The target is a helix-turn-helix domain-containing protein from Macrococcus.

Target sequence: MVDVEELKRVMVNKGVTNERLSEELNIDPSTLYRRLKNKGSKFNIEEAQKIKEVLNLSDRAAIKIFFKK

Starting nanobody, numbered sequentially: QVQLQESGGGLVMTGGSLRLSCAVSGRISSSYAMAWFRQAPGKEREFVSGMILSNGYTYSADSVKDRFTISRDKTKNTVYLQMNSLKPEDTAVYYCAASRTIFALRHPRADNFAYWGQGTQVTVSS

A model of the two together, with the target as the first chain:
């Protein structure tokens, strides 16, 4: 499970828009929208790693977001 | 650069316990994910249990989560699999594996792990 609400909160805090994130992930904004609406279940390993890099997430923060139980 | 070597396998009776060890050598980052996989004859490798080294997050397959515990000894650079209440269906070659990304544990398939040990046989008899 992905904690999409926490991901959005971190994006706001870091000034990273959906538009910028979709560009960094090399996906259409509509694809990013669907990923977020589907609780992030479709983010693959490369996309998750890129999000961690763009947002400069610590391992702890990345685990909180991407390994929600 | 990373070498993994398993040990601790053997023959054990149903209901018994074993502790497997995975000695890790070479350059390893706290951002690595470590995992145990197993392969029974005629079957594909399947995920057993995994750990993120930086903070100790663990995740185990449903079939073993109440019986197997993954752990780490940082001072010996060793990862362990404590296997309790063993059953004949746990019979397999057990492999230690590593990935450079913590996200391999979101999708714990063998294809997502780059480093492998040679395996250690565990045999559980009736």
């Amino acid at each position: 499970m992905v904690d999409v609400e926490e991901l959005k909160r971190v994006m706001v805090n870091k000034g990273v828009t959906n538009e910028r994130l979709s560009e960094e992930l090399n996906i259409d904004p509509s694809t990013l929208y669907r990923r977020l609406k589907n609780k992030g279940s479709k983010f693959n390993i490369e996309e998750a790693q890129k999000i961690k890099e763009v947002l400069n997430l610590s391992d702890r923060a990345a685990i909180k977001i991407f390994f929600k139980k | 650069q990373v070498q993994l070597q398993e040990s601790g396998g053997g023959l054990v009776m149903t209901g018994g316990s074993l502790r497997l060890s995975c000695a890790v050598s070479g350059r390893i980052s706290s951002s690595y994910a470590m995992a145990w996989f197993r392969q029974a004859p005629g079957k594909e490798r399947e995920f057993v249990s995994g750990m993120i080294l930086s903070n100790g997050y663990t995740y185990s397959a449903d079939s073993v989560k109440d019986r197997f515990t993954i752990s780490r000894d940082k001072t010996k650079n060793t990862v362990y699999l404590q296997m309790n209440s063993l059953k004949p269906e746990d019979t397999a070659v057990y492999y230690c594996a590593a990935s450079r990304t913590i996200f391999a544990l979101r999708h714990p398939r063998a294809d997502n792990f780059a480093y492998w040990g040679q395996g250690t046989q565990v045999t559980v008899s009736s």

Every structure and outcome described here is a computational prediction rather than a measurement.

The first variant, L105M/N112F, is predicted to be very harmful. In the starting binder's CDR3, Leu105 rests against target Phe67 and Asn112 against target Ile45. With both replaced, the binder cannot be placed reliably on the target, and the effects of the two mutations cannot be separated.

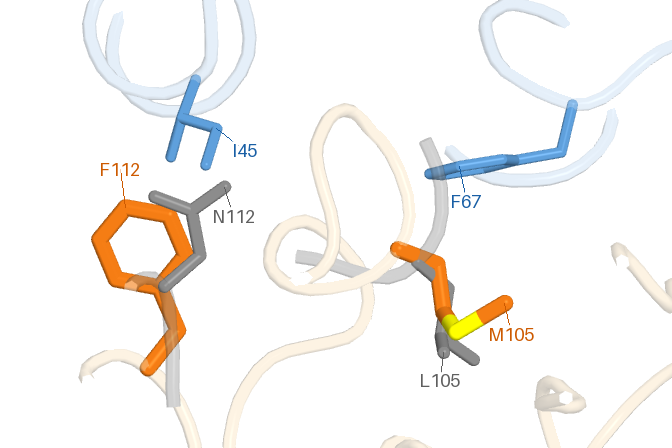
L105M/N112F beside target Ile45 and Phe67, with old side chains in gray, new ones in orange and target residues in blue. Here and below, any dashes link polar atoms that lie close in one sampled model; some don't hold up in repeat predictions, and the text doesn't count them.

S30T, in CDR1, is predicted to be harmless but brings no gain. Serine and threonine both only graze target Asp59, so the added methyl group probably has little to act on. The starting design stays.

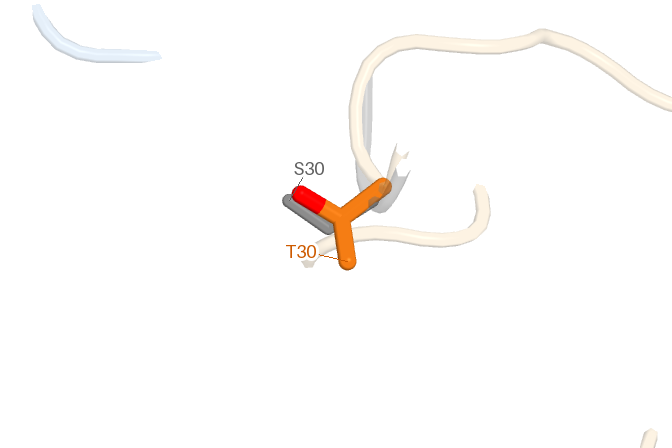
S30T, with no target residue near enough to be drawn.

R106K, in CDR3, is about level with the starting design by the score and is not kept. Arg106 hydrogen-bonds to the backbone of target Phe43 and Phe66 and lies against Phe66 and Phe67. Lysine retains only the Phe67 contact, and binder Leu105 loses its own contact with that ring. The arginine's hydrogen bonds therefore seem to add little net stability.

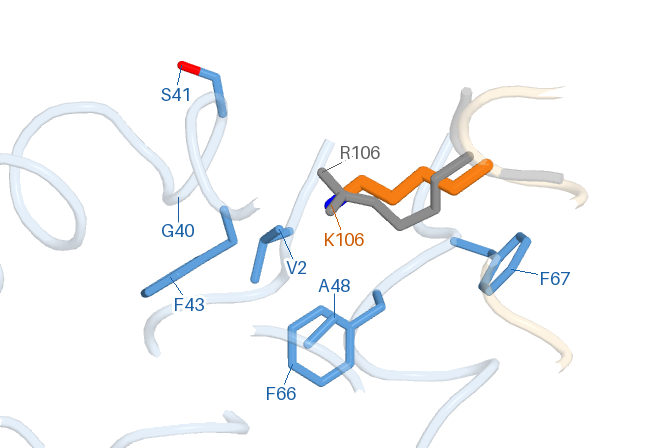
R106K with surrounding target residues, including Phe43, Phe66 and Phe67.

T101P is predicted to destabilize the complex severely. Thr101, in CDR3, hydrogen-bonds to target Gln49, whereas the variant has no dependable binding pose. Proline removes the hydroxyl and constrains the backbone, and either change could be responsible.

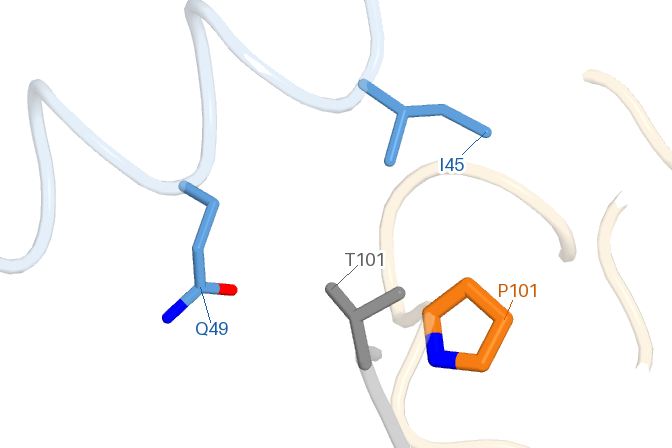
T101P laid onto the earlier design's pose, near target Ile45 and Gln49.

The CDR1 mutation S31N underperforms in silico. Asparagine hydrogen-bonds to target Asp59 just as serine does. Elsewhere, binder Asn55 gains contact with target Ile63, and binder Arg106 adds a hydrogen bond to the backbone of target Gly40. These contacts do not explain the decline.

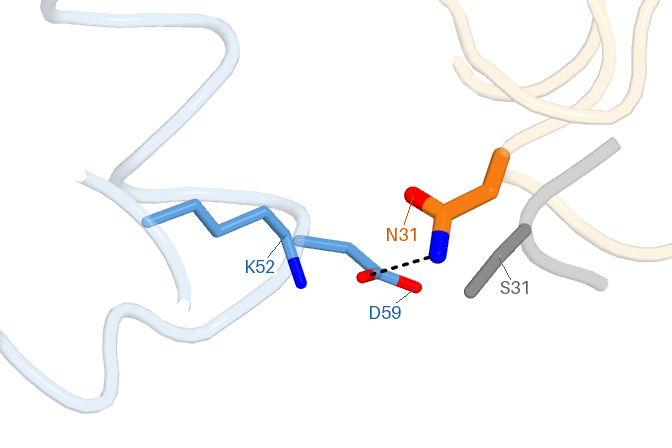
S31N near target Lys52 and Asp59.

With Y57Q, the nanobody is expected to be a much weaker binder. Tyr57, in CDR2, lies against target Phe67, and no trustworthy pose emerges with glutamine in its place. A flexible polar amide is probably a poor substitute for contact between two aromatic rings.

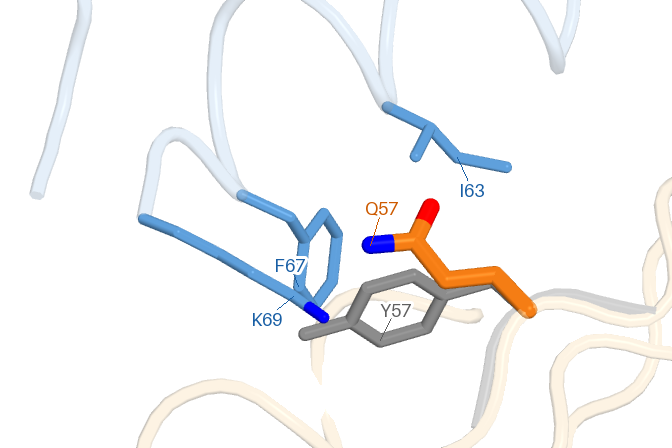
Y57Q laid onto the earlier design's pose, near target Ile63, Phe67 and Lys69.

Y32W/R106M outperforms the starting design in silico and becomes the best design so far. Neither tyrosine nor tryptophan at CDR1 position 32 touches the target consistently. Met106 gives up the arginine's backbone hydrogen bonds and nestles among target Phe43, Ala48, Phe66 and Phe67. An uncharged, flexible side chain plausibly suits this hydrophobic patch, although neither mutation is tested alone and Trp32 could contribute indirectly.

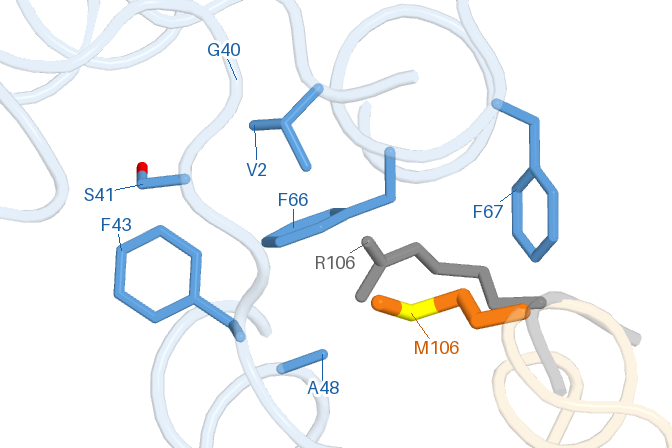
R106M with target residues including Phe43, Ala48, Phe66 and Phe67.

Adding H107Y is predicted to be helpful, and it is carried forward. In the Y32W/R106M design, CDR3's His107 hydrogen-bonds to the backbone of target Phe43. Tyrosine preserves that bond and also leans on target Asn44 and Ile45. The larger ring's extra coverage appears to outweigh the loss of packing between binder Ile102 and target Phe67.

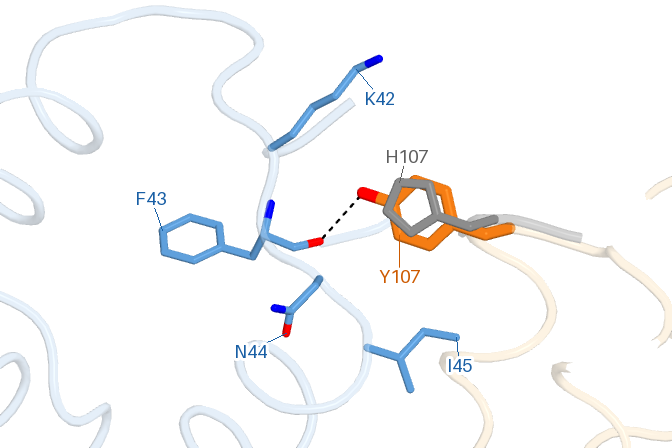
H107Y alongside target Lys42, Phe43, Asn44 and Ile45.

I102Y/F103M, in CDR3, is inferior by the score to the best design so far. Ile102 only skims the target, while Tyr102 hydrogen-bonds to target Asp59 and contacts Ile63 and Phe67. Phe103 sits among target Ile45, Ala48, Gln49, Lys52, Ala62, Phe66 and Phe67, of which methionine loses Ile45, Ala62 and Phe67. Binder Ser31 and Ser54 also lose their hydrogen bonds to Asp59. The cost may come from poorer filling of the Phe103 site, from disturbing the serines, or both.

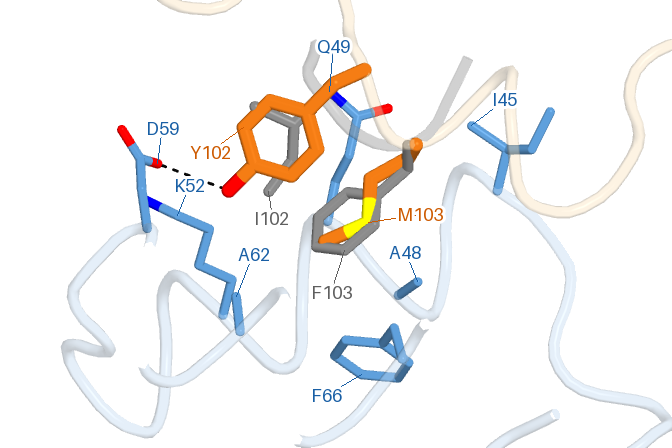
I102Y/F103M among target residues including Ile45, Lys52, Asp59 and Phe66.

L105F is predicted to be very harmful. Phenylalanine touches target Phe67 as leucine does, but Ile52 in the binder's CDR2 loses its contact with that residue. The bulkier ring may upset the arrangement of binder side chains around Phe67.

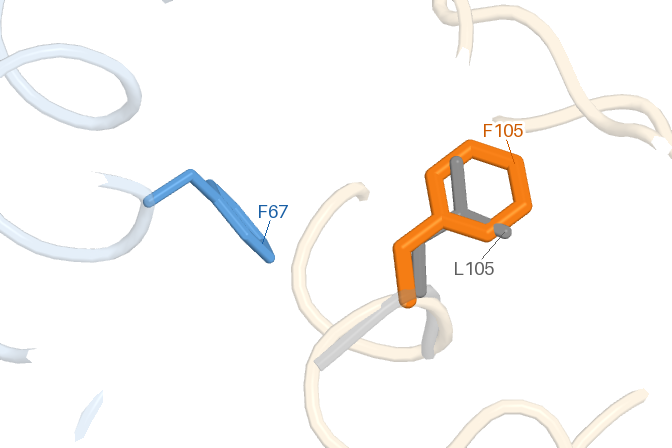
L105F next to target Phe67.

N112M underperforms by a wide margin in silico. Both side chains contact target Ile45, and the only contact lost is between binder Phe103 and target Ala62. That hardly accounts for so large a drop, though the small polar asparagine may help shape CDR3.

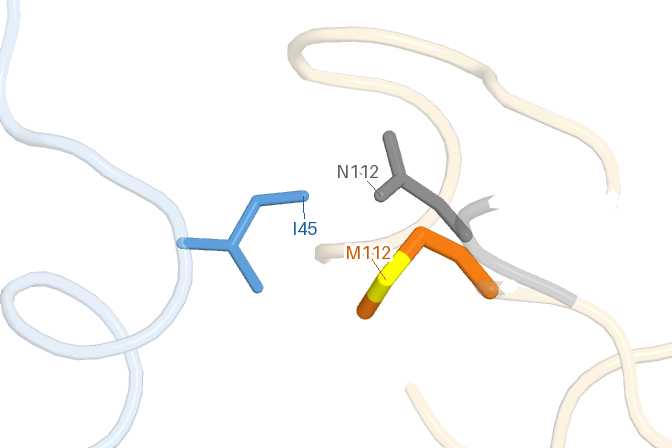
N112M next to target Ile45.

The double mutation I102L/A104L is predicted to destabilize the complex greatly. Beforehand, both CDR3 residues sit at the fringe of contact, Ile102 near target residues including Ile63 and Phe67, and Ala104 near target Ile45. Afterward, no reliable pose is found. Since they flank binder Phe103, altered branching or added bulk might unseat it, but neither mutation can be singled out.

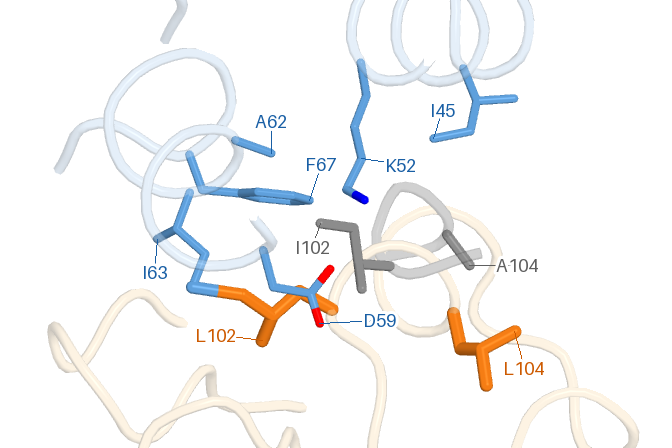
I102L/A104L with target residues including Ile45, Asp59, Ile63 and Phe67.

The N55E variant is expected to be a stronger binder and becomes the best design so far. Asn55, in CDR2, merely brushes target Ile63. The longer glutamate lies against target Asp59, Arg60 and Ile63 and forms a salt bridge with Arg60. Added reach and a complementary charge are the likely reasons for the gain.

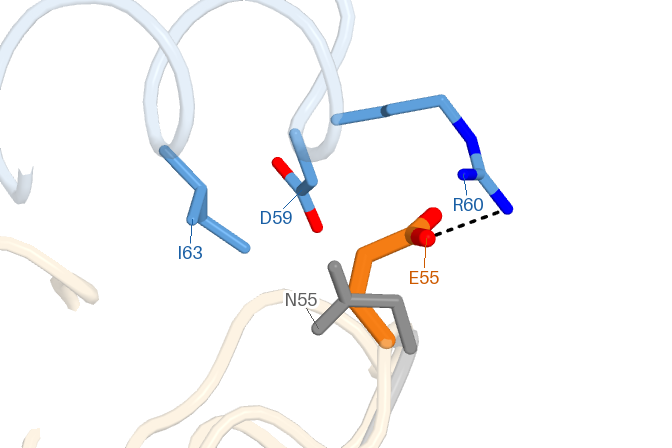
N55E near target Asp59, Arg60 and Ile63.

Y107V is inferior by the score to this new design. Valine still touches target Ile45 but loses the tyrosine's contact with Asn44 and its hydrogen bond to the Phe43 backbone. A short, purely hydrophobic side chain seems unable to span this stretch of the target.

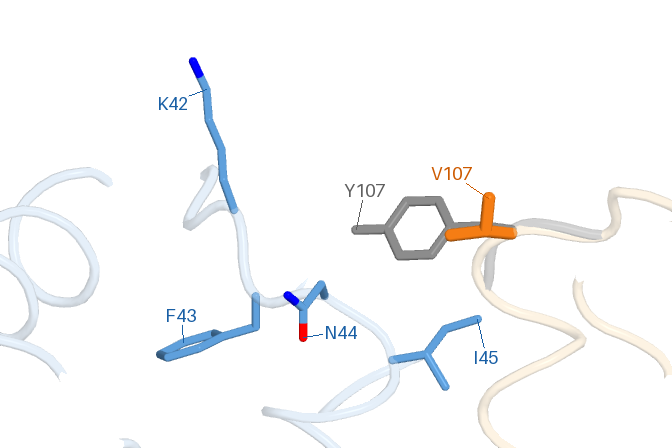
Y107V alongside target Lys42, Phe43, Asn44 and Ile45.

E55Y is predicted to be harmful. Tyrosine remains against target Arg60 and Ile63, but the salt bridge and the contact with target Asp59 disappear. This supports the idea that glutamate's charge matters and that size alone cannot replace it.

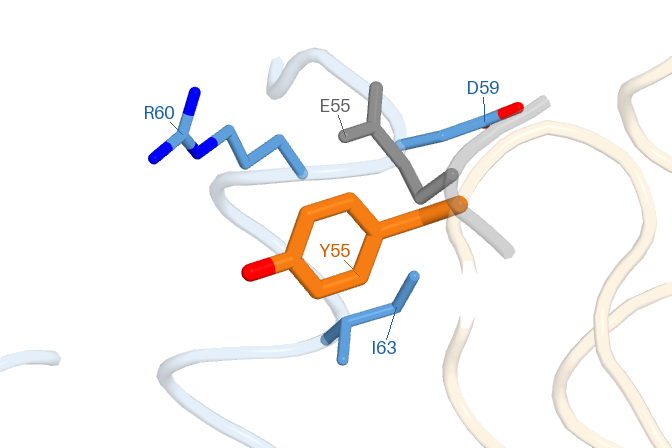
E55Y near target Asp59, Arg60 and Ile63.

M106S/Y107N underperforms in silico. Of the methionine's contacts with target Ala48, Phe66 and Phe67, serine keeps only the last, and Asn107 makes no lasting contact where tyrosine spanned target Phe43 to Ile45. Binder Ile102 gains packing against target Asp59 while binder Ser54 loses it. Together, the two smaller polar residues probably leave too much hydrophobic surface uncovered.

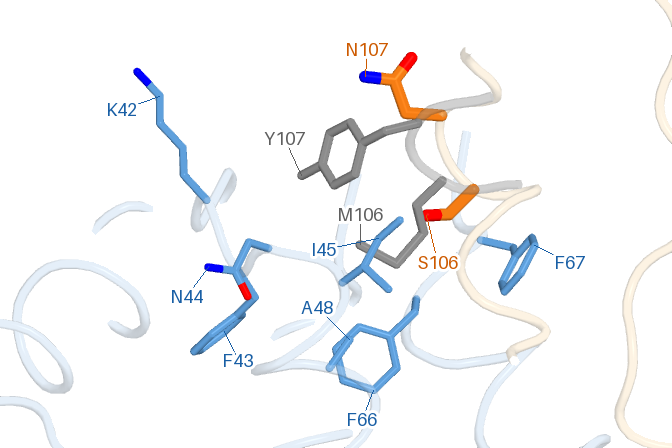
M106S/Y107N with target residues including Phe43, Ile45, Ala48, Phe66 and Phe67.

L105R is expected to give a weaker binder. Arginine still contacts target Phe67, but other binder residues shift their contacts: Tyr57 loses target Phe67, Glu55 loses target Asp59, and Met106 trades target Phe66 for Phe43. As with phenylalanine, a larger residue here appears to disturb its neighbors, and a charge may be unwelcome in this nonpolar cluster.

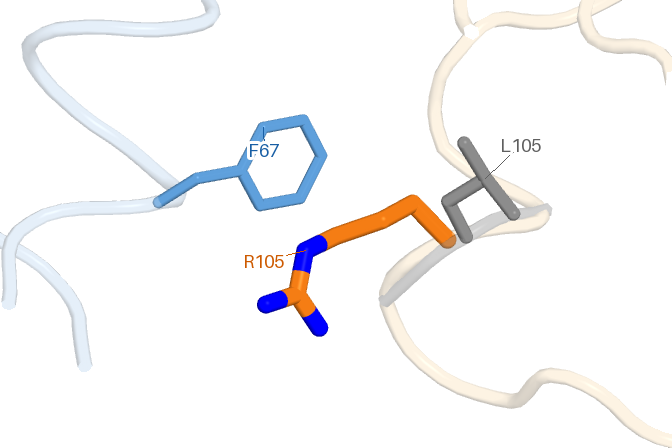
L105R next to target Phe67.

The best design overall carries Y32W/N55E/R106M/H107Y and is far superior to the starting nanobody by the score, with a confidently predicted interface.

Final sequence: QVQLQESGGGLVMTGGSLRLSCAVSGRISSSWAMAWFRQAPGKEREFVSGMILSEGYTYSADSVKDRFTISRDKTKNTVYLQMNSLKPEDTAVYYCAASRTIFALMYPRADNFAYWGQGTQVTVSS

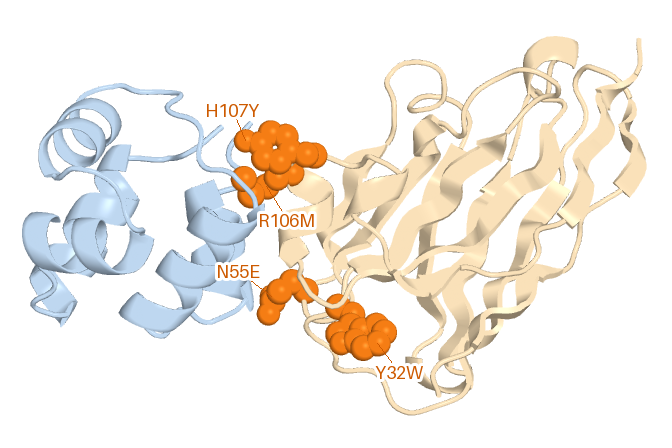
The whole final complex, with the target in pale blue, the binder in pale orange and the Y32W/N55E/R106M/H107Y side chains as orange spheres.

Against this target, the predictions favor a binder that closely covers the hydrophobic surface formed by target Ile45, Ala48, Ile63, Phe66 and Phe67. On the binder, this means an aromatic Phe103 at the center, with Ile52, Tyr57 and Leu105 gathered around target Phe67. Position 106 can do without arginine's hydrogen bonds, and nonpolar methionine is favored there, at least together with Trp32. Position 107 does best with tyrosine, which both bonds to the target's Phe43 backbone and covers Asn44 and Ile45.

Around that core, the favored design has well-matched polar partners: an acidic residue at 55 for target Arg60, small hydroxyl side chains at 31 and 54 for target Asp59, and Thr101 for target Gln49.

The predictions argue against proline at 101, glutamine for the ring at 57, valine at 107, and larger side chains at 31, 105 or 112. At those last three positions, a replacement can keep the original contact and still lower predicted binding, so each side chain is best judged together with its effect on the rest of the interface.